Q: The target is the bacterial tRNA threonylcarbamoyladenosine biosynthesis protein TsaE.

Target sequence: MTNIDDYIGREIETGSENETKALGREIVGMLGEGSVVALVGELGAGKTVFIKGMAEGLGIKDLVSSPSFIIVNFYLGRLPLAHLDLYRLSEIDAISDGIYEYLLEDGITAVEWADRAPSIIPDEAIKIEIEVKGVNKRLIRISIW

Starting minibinder: NLPPFKDEEEAGREFQRLQEKAKREKLTPEQIRELARELAERAEDEEYADLILKIFDKLAALR

Structure prediction before any mutation:
């Protein structure tokens, strides 16, 4: 059985959006209920592409797009998926707006721009840091938050 | 009264439809909980039905 522990501490290079998406699909397959995936990276690095892969791994066929203006979208597959985007929030705003209440206890939560409000991210969350290395090249670092 | 979901893909599509309805029509938390019960009744698996109820609780909290 492949498990997430084998990925913690790894750096993985992807050469296309499809490869980044495939990694998201693979990672979510190793996660259980209550898991939080905290994504960090510059605008356009591939955070939403990674989350689309996670959605595919959950059997979600709807388009997954960044919810940046509405903060959160929910989806249902074999588990619920909550997709949060903190791009437009400060940590104080996220706390006062109760954003942590949208983390799923019985599903998977993916948080874009997680470093905007680090205190709402659980200590056990999987951190996915995406660095742009070229036009189609990304370096993806997988760690514990 | 509706037939069980064929698969989780259908359940996901129905959830998205109802989430959009709830937003568009500005449904109350009570109305959202009724949608949750209707959808959960279509799940043959009790654990899956419970997941449906819980995700709708999160949706109701957005209101």
């Amino acid at each position: 059985m492949t498990n997430i522990d084998d990925y913690i501490g790894r750096e993985i290079e992807t050469g296309s959006e499809n490869e980044t998406k495939a990694l998201g699909r693979e990672i979510v397959g190793m996660l259980g209920e209550g898991s939080v995936v905290a994504l960090v990276g510059e605008l356009g690095a591939g955070k939403t592409v990674f989350i689309k892969g996670m959605a595919e791994g959950l059997g979600i066929k709807d388009l997954v797009s960044s919810p940046s203006f509405i903060i959160v979208n929910f989806y249902l597959g074999r588990l619920p998926l909550a997709h949060l985007d903190l791009y437009r929030l400060s940590e104080i705003d996220a706390i006062s707006d109760g954003i942590y209440e949208y983390l799923l206890e019985d599903g998977i939560t993916a948080v874009e721009w997680a470093d905007r409000a680090p205190s709402i991210i659980p200590d056990e969350a999987i951190k996915i840091e995406i660095e742009v290395k070229g036009v189609n090249k990304r370096l993806i670092r997988i760690s514990i938050w | 009264n509706l037939p069980p979901f064929k698969d989780e893909e259908e359940a996901g599509r129905e959830f998205q439809r109802l989430q959009e309805k709830a937003k568009r029509e500005k449904l109350t938390p009570e109305q959202i909980r009724e949608l949750a019960r209707e959808l959960a009744e279509r799940a043959e698996d009790e654990e899956y039905a419970d997941l449906i109820l819980k995700i709708f609780d999160k949706l109701a909290a957005l209101r």

A: All structures and outcomes here come from computation, not measurement.

Q: Trial 1 makes the binder swaps p.Tyr48Val and p.Leu51Trp. Tyr48 touches target Leu76 and Arg78 and hydrogen-bonds to the Gly77 backbone; Leu51 meets target Pro80 and Asp106. What happens?

A: The pair is superior by the score and becomes the incumbent. Val48 only grazes target Leu76, but Trp51 lies across target Arg78, Leu79 and Pro80. Its broad ring may make up for the lost tyrosine contacts.

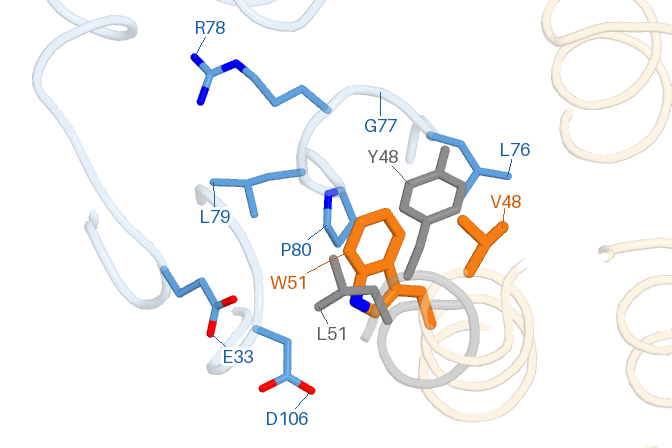
Binder swaps p.Leu51Trp and p.Tyr48Val, with old side chains gray, new ones orange, and target residues, including Leu76, Arg78 and Pro80, blue. Each close-up shows one of several predicted models, with close polar atoms joined by dashes; the text counts only contacts that most of the models share.

Q: Trial 2 adds p.Glu8Leu, p.Glu47Arg, p.Ile55Leu and p.Ala61Met. Glu47 sits near target Glu33, Ile55 touches target Phe74, and the other two lack steady partners.

A: These are superior by the score and carry forward. Leu55 reaches target Phe74, Leu76 and Leu104, Leu8 meets target Gly77, and Met61 meets target Glu101. Arg47 has no steady partner but removes a like-charge pairing. Wider nonpolar contact and less repulsion may both help.

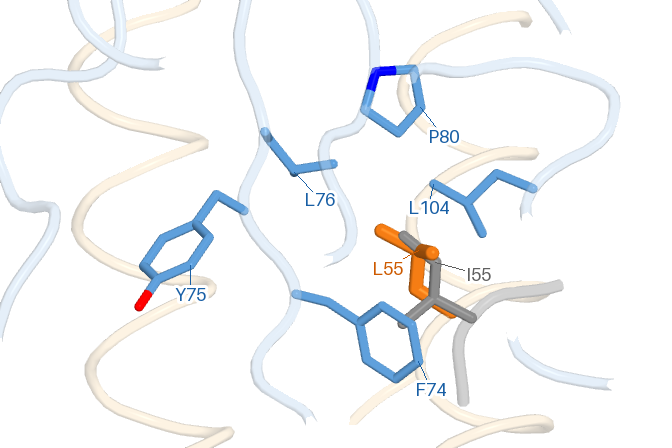
Binder swap p.Ile55Leu beside target Phe74, Leu76 and Leu104.

Q: Trial 3 tries p.Arg47Gly, p.Val48Phe, p.Trp51Ala and p.Leu55Ile. The first two positions have no steady contacts. Trp51 covers target Leu76 and Arg78 through Pro80; Leu55 touches target Phe74, Leu76 and Leu104.

A: By the score, it is far inferior. Phe48 gains target Leu76, but Ala51 merely brushes the target, and Ile55 trades target Leu76 and Leu104 for Pro80. Alanine is probably too small here, and glycine may loosen the helix.

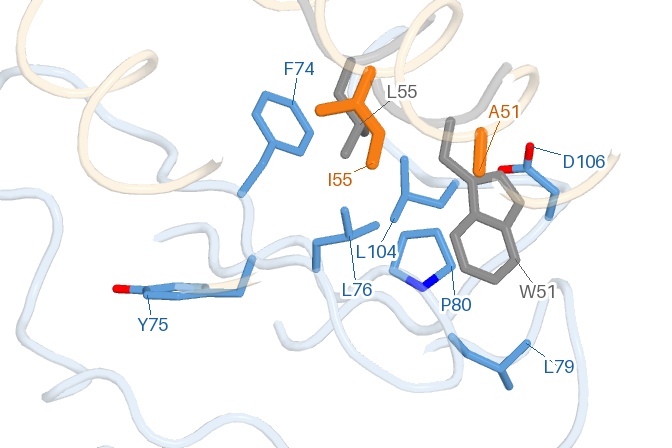
Binder swaps p.Leu55Ile and p.Trp51Ala near target Phe74, Pro80 and Leu104.

Q: Trial 4 combines p.Leu8Val, p.Phe15Tyr, p.Glu20Lys and p.Leu55Ile. Leu8 touches target Gly77, Phe15 and Leu55 share target Phe74 and Leu76, and Glu20 has no steady partner.

A: It is far inferior by the score, with no reliable placement on the target. The added hydroxyl at binder position 15 might suit its nonpolar surroundings poorly, but no contacts can confirm that.

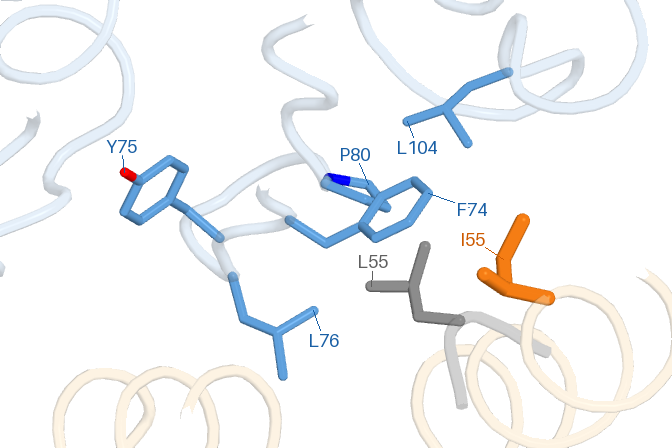
Binder swap p.Leu55Ile with target Phe74, Leu76 and Leu104.

Q: What about p.Lys23Arg and p.Trp51Ile in trial 5? Lys23 touches target Ile70 and hydrogen-bonds to target Asn73 and the Val72 backbone. Trp51 spans the target loop leading to Pro80.

A: The score is about level, so the incumbent stays. Arg23 keeps lysine's contacts. Ile51 retains only target Pro80, while binder Leu8 shifts onto target Leu76, Leu79 and Pro80, possibly filling in for the missing ring.

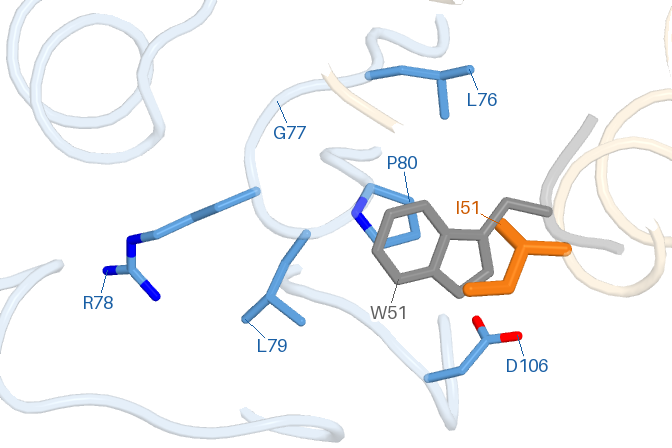
Binder swap p.Trp51Ile near target Leu76, Arg78, Leu79 and Pro80.

Q: Trial 6 brings p.Gln16Ser, p.Lys23His, p.Glu34Arg and p.Leu59Val. Gln16 touches target Tyr75, Lys23 has those hydrogen bonds, Glu34 has no steady partner, and Leu59 grazes target Phe74.

A: This set is superior by the score and becomes the incumbent. Ser16 hydrogen-bonds to target Asp62, Val59 rests against target Phe74, and binder Arg47 now forms a salt bridge with target Glu33. These gains may outweigh the bonds lost at His23, which only skims target Ile70. Arg34 has no steady contact.

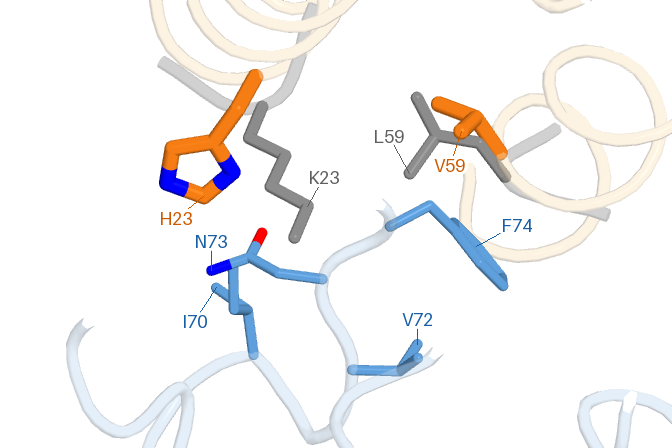
Binder swaps p.Lys23His and p.Leu59Val with target Ile70, Val72, Asn73 and Phe74.

Q: Trial 7 makes p.Gly12Tyr, p.Gln19Leu, p.Met61Leu and p.Leu62Met. Gly12 grazes target Asp62 and Leu76, Gln19 hydrogen-bonds to the target's Phe74 backbone, and binder Met61 and Leu62 share target Tyr102.

A: The result is far inferior by the score. Tyr12 gains a hydrogen bond to target Gly77 and Met62 keeps its partners, but binder Leu8 and Leu61 lose theirs. Leucine's side chain also cannot replace Gln19's hydrogen bond, a plausible cost.

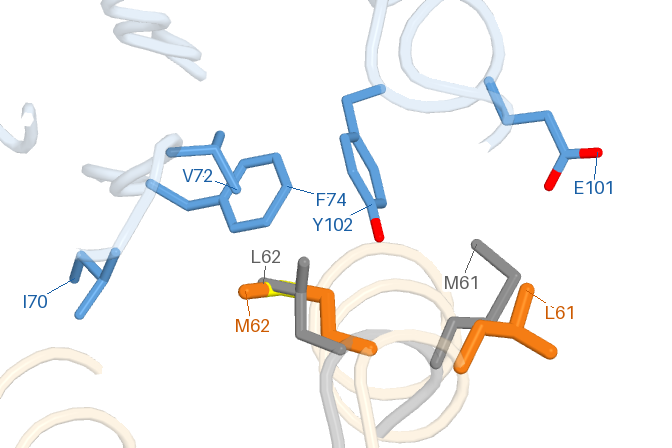
Binder swaps p.Leu62Met and p.Met61Leu near target Val72, Glu101 and Tyr102.

Q: Trial 8 uses p.Glu9Ala, p.Gly12Leu, p.Ser16Thr and p.Gln19Asn. Glu9 touches target Lys61, Gly12 makes glancing contacts, and Ser16 and Gln19 bond to target Asp62 and Phe74, respectively.

A: It comes out far inferior by the score, and its binding arrangement is uncertain. Asparagine may be too short to reach the target backbone, or leucine may crowd the space glycine leaves.

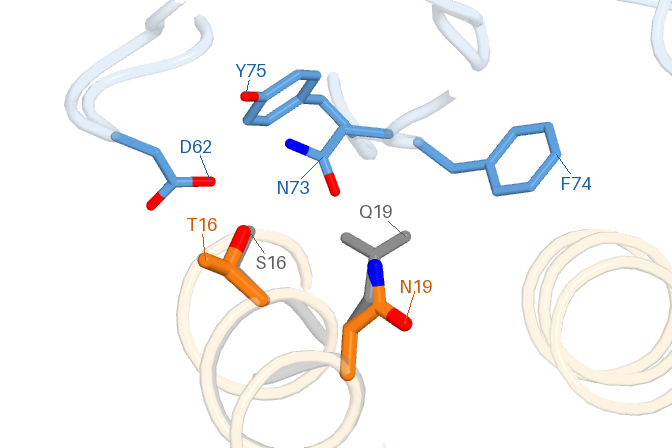
Binder swaps p.Gln19Asn and p.Ser16Thr, overlaid on the incumbent's pose, near target Asp62 and Phe74.

Q: Trial 9 has p.Glu9Asp, p.Phe15Met, p.Ser16Asp and p.Val48Ala. In that order, the old residues touch target Lys61, cover target Phe74 through Leu76, bond to target Asp62 and graze target Leu76.

A: Far inferior by the score, it yields no trustworthy complex. Asp16 could repel target Asp62, and methionine lacks phenylalanine's flat face, though neither effect is isolated.

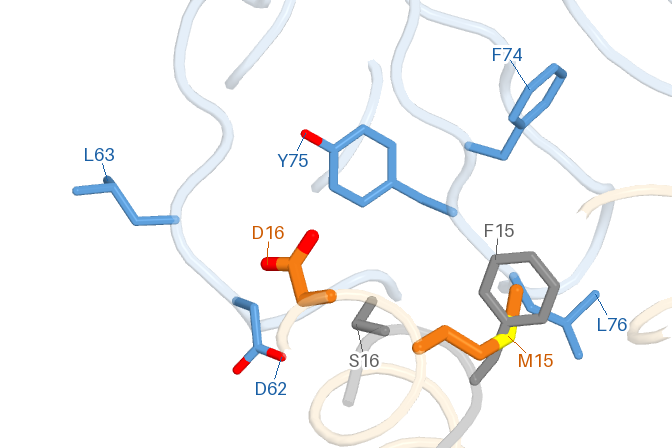
Binder swaps p.Phe15Met and p.Ser16Asp with target Asp62, Phe74, Tyr75 and Leu76.

Q: And trial 10, with p.Glu9Leu, p.Leu55Ala, p.Lys58Val and p.Leu62Val? Glu9 meets target Lys61. The other three together cover target Val72, Phe74, Pro80, Tyr102 and Leu104, with Lys58 also bonding to the target's Glu101 backbone.

A: This is far inferior by the score and cannot be placed with confidence. Shortening three side chains along one helix face probably leaves that hydrophobic patch poorly covered.

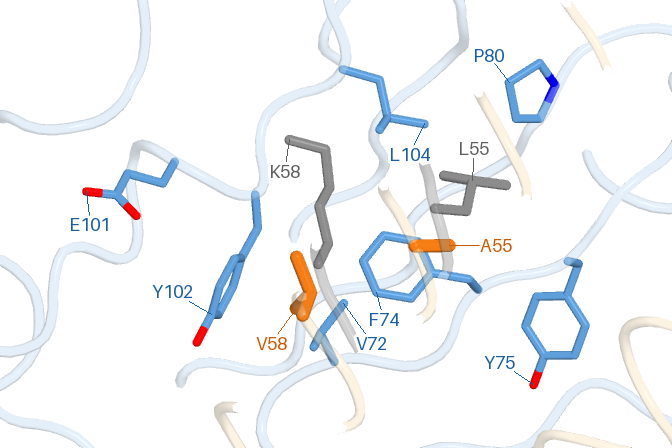
Binder swaps p.Lys58Val and p.Leu55Ala near target Phe74, Tyr102 and Leu104.

Q: Trial 11 introduces p.Ala11Val, p.Arg47Tyr, p.Leu55Asp and p.Leu62Met. Ala11 grazes target Leu76, Arg47 pairs with target Glu33, and both leucines lie on that patch.

A: By the score it is far inferior, with no dependable pose. Burying a charged aspartate among nonpolar groups is likely costly, and tyrosine cannot form the salt bridge.

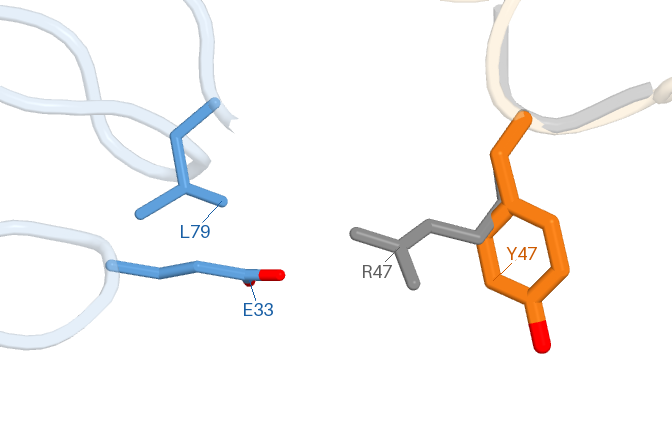
Binder swap p.Arg47Tyr, overlaid on the incumbent's pose, beside target Glu33 and Leu79.

Q: Trial 12 tries p.Gln19Leu, p.His23Lys, p.Ile52Phe and p.Leu55Ile. Gln19 bonds to target Phe74, His23 skims target Ile70, Ile52 touches target Leu76, and Leu55 meets target Phe74, Pro80 and Leu104.

A: The variant is far inferior by the score. Lys23 and Phe52 keep the same neighbors, but Leu19 loses the backbone hydrogen bond and Ile55 loses target Leu104. Either loss could matter.

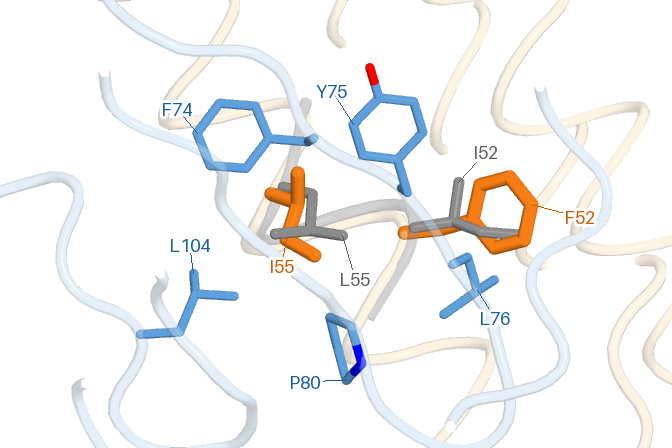
Binder swaps p.Leu55Ile and p.Ile52Phe with target Phe74, Leu76 and Leu104.

Q: Trial 13 combines p.His23Ile, p.Arg47Asp, p.Lys58Arg and p.Met61Phe. The old residues respectively skim target Ile70, pair with target Glu33, bond to the target's Glu101 backbone and touch target Tyr102.

A: It proves far inferior by the score. Ile23 settles against target Ile70 and Phe61 keeps target Tyr102, but Asp47 loses the salt bridge and Arg58 the hydrogen bond. Those polar losses are plausible causes.

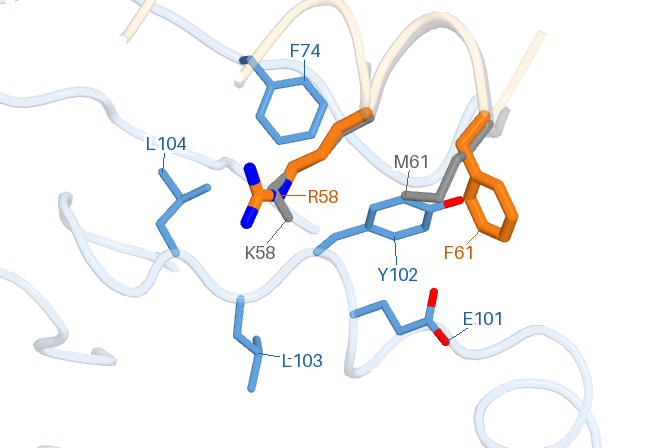
Binder swaps p.Lys58Arg and p.Met61Phe near target Glu101, Tyr102 and Leu104.

Q: Trial 14 makes p.Leu8Thr, p.Glu9Gln, p.Ala11Leu and p.Lys58Ser. Leu8 touches target Gly77 and Arg78, Glu9 meets target Lys61, and Ala11 grazes target Leu76. Besides its hydrogen bond, Lys58 lies along target Phe74, Tyr102 and Leu104.

A: The score rates it far inferior. Gln9 keeps its partner, Leu11 has no steady one, Thr8 loses target Arg78, and Ser58 loses target Glu101 and Leu104. Serine probably lacks the reach.

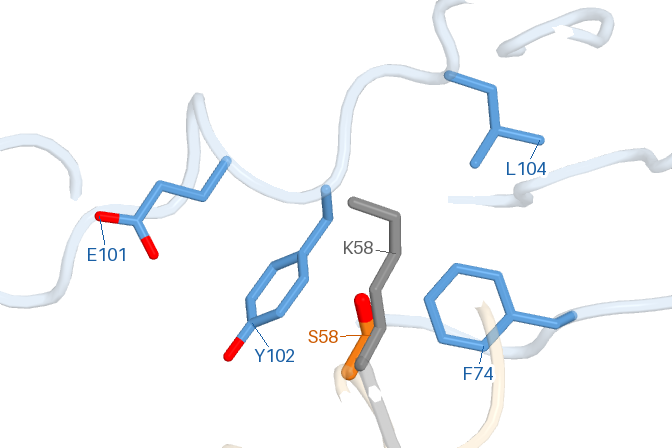
Binder swap p.Lys58Ser with target Phe74, Glu101, Tyr102 and Leu104.

Q: Trial 15 has p.Glu9Met, p.Phe15Tyr, p.Gln19Glu and p.Lys54Ser. Glu9 meets target Lys61, Phe15 and Gln19 engage the target strand around Phe74, and Lys54 pairs with target Asp106.

A: It is far inferior by the score, and where it sits is unclear. Glutamate lacks glutamine's hydrogen-bond donor and serine cannot make a salt bridge, so several swaps may contribute.

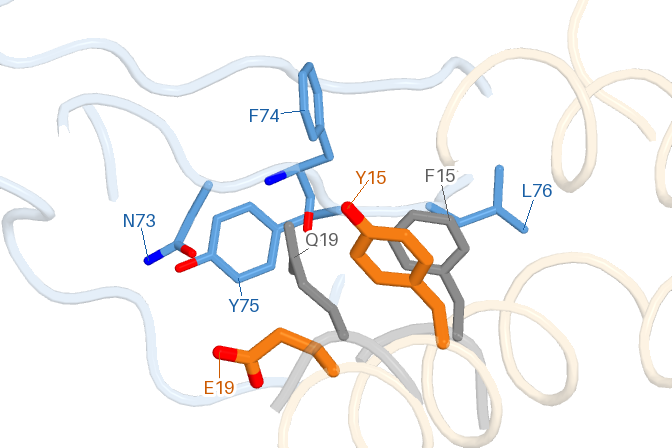
Binder swaps p.Phe15Tyr and p.Gln19Glu, overlaid on the incumbent's pose, along target Asn73 through Leu76.

Q: Trial 16 uses p.Ser16Gln, p.His23Lys, p.Trp51Leu and p.Val59Leu, all restoring starting residues. The outgoing ones respectively bond to target Asp62, skim target Ile70, span the target loop before Pro80 and touch target Phe74.

A: This is inferior by the score. Lys23 regains its hydrogen bonds and Leu59 touches target Phe74, but Gln16 meets target Asp62 without bonding and Leu51 keeps only target Pro80. Binder Leu55 also loses target Pro80 and Leu104, so thinner packing may outweigh the recovered bonds.

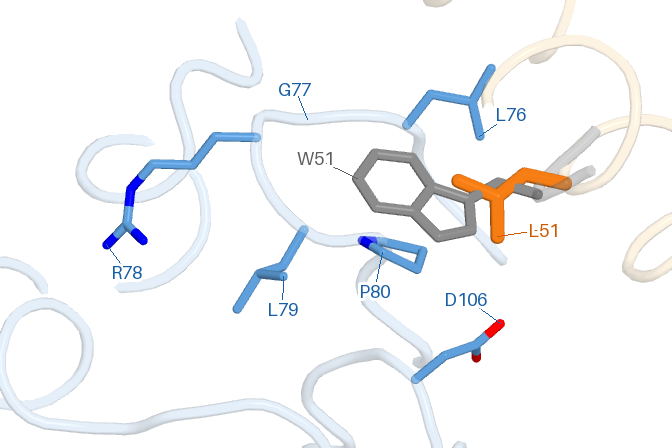
Binder swap p.Trp51Leu near target Leu76, Arg78, Leu79 and Pro80.

Q: Trial 17 pairs p.Glu9Trp with p.Lys58Trp. Glu9 touches target Lys61, while Lys58 covers target Phe74, Tyr102 and Leu104 and bonds to the Glu101 backbone.

A: By the score, the pair is far inferior. Both tryptophans keep the packing partners, but the hydrogen bond disappears and binder Leu55 loses target Pro80 and Leu104. The bulky Trp58 may disturb its neighbor's fit.

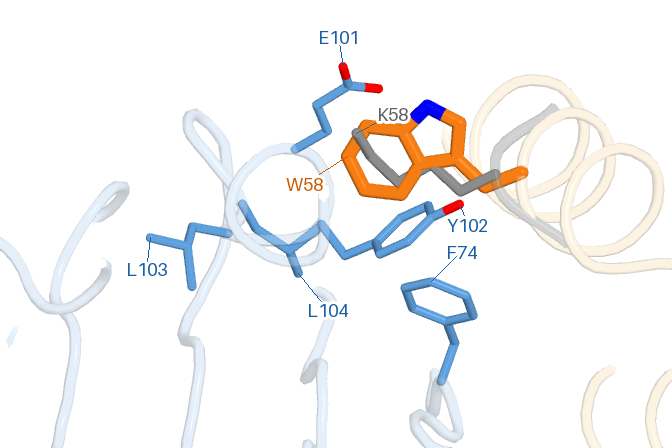
Binder swap p.Lys58Trp beside target Phe74, Glu101, Tyr102 and Leu104.

Q: Which design is best overall?

A: The incumbent from trial 6, which also carries the swaps of trials 1 and 2. It is far superior to the start by the score, and its interface is predicted with confidence.

Final sequence: NLPPFKDLEEAGREFSRLQEKAHREKLTPEQIRRLARELAERAEDERVADWILKLFDKVAMLR

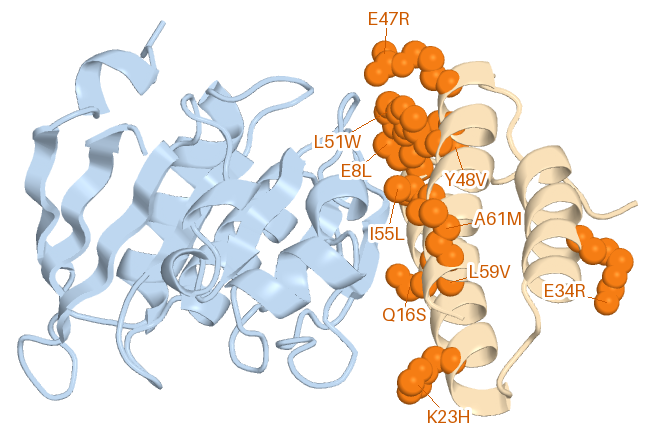
The whole final complex, with the target pale blue, the binder pale orange and side chains that differ from the start as orange spheres.

Q: What does this target want from a binder?

A: The predictions favor nonpolar cover over target Phe74, Leu76, Pro80 and Leu104, supplied by binder Phe15, Trp51, Ile52, Leu55 and Val59, with binder Met61 and Leu62 against target Tyr102. Binder position 51 has some latitude: isoleucine, alongside Arg23, scores about the same.

Around that core, they favor hydrogen-bond donors that reach the target backbone, namely binder Gln19 and Lys58. At the edges, binder Ser16 bonds to target Asp62, and the positive binder residues Arg47 and Lys54 meet target Glu33 and Asp106.

They disfavor designs that replace binder Phe15, Gln19 or Lys58, put alanine at binder position 51, make position 55 small, charged or beta-branched, or set acids opposite target acids. Because the swaps come in groups, each single-position preference remains an inference.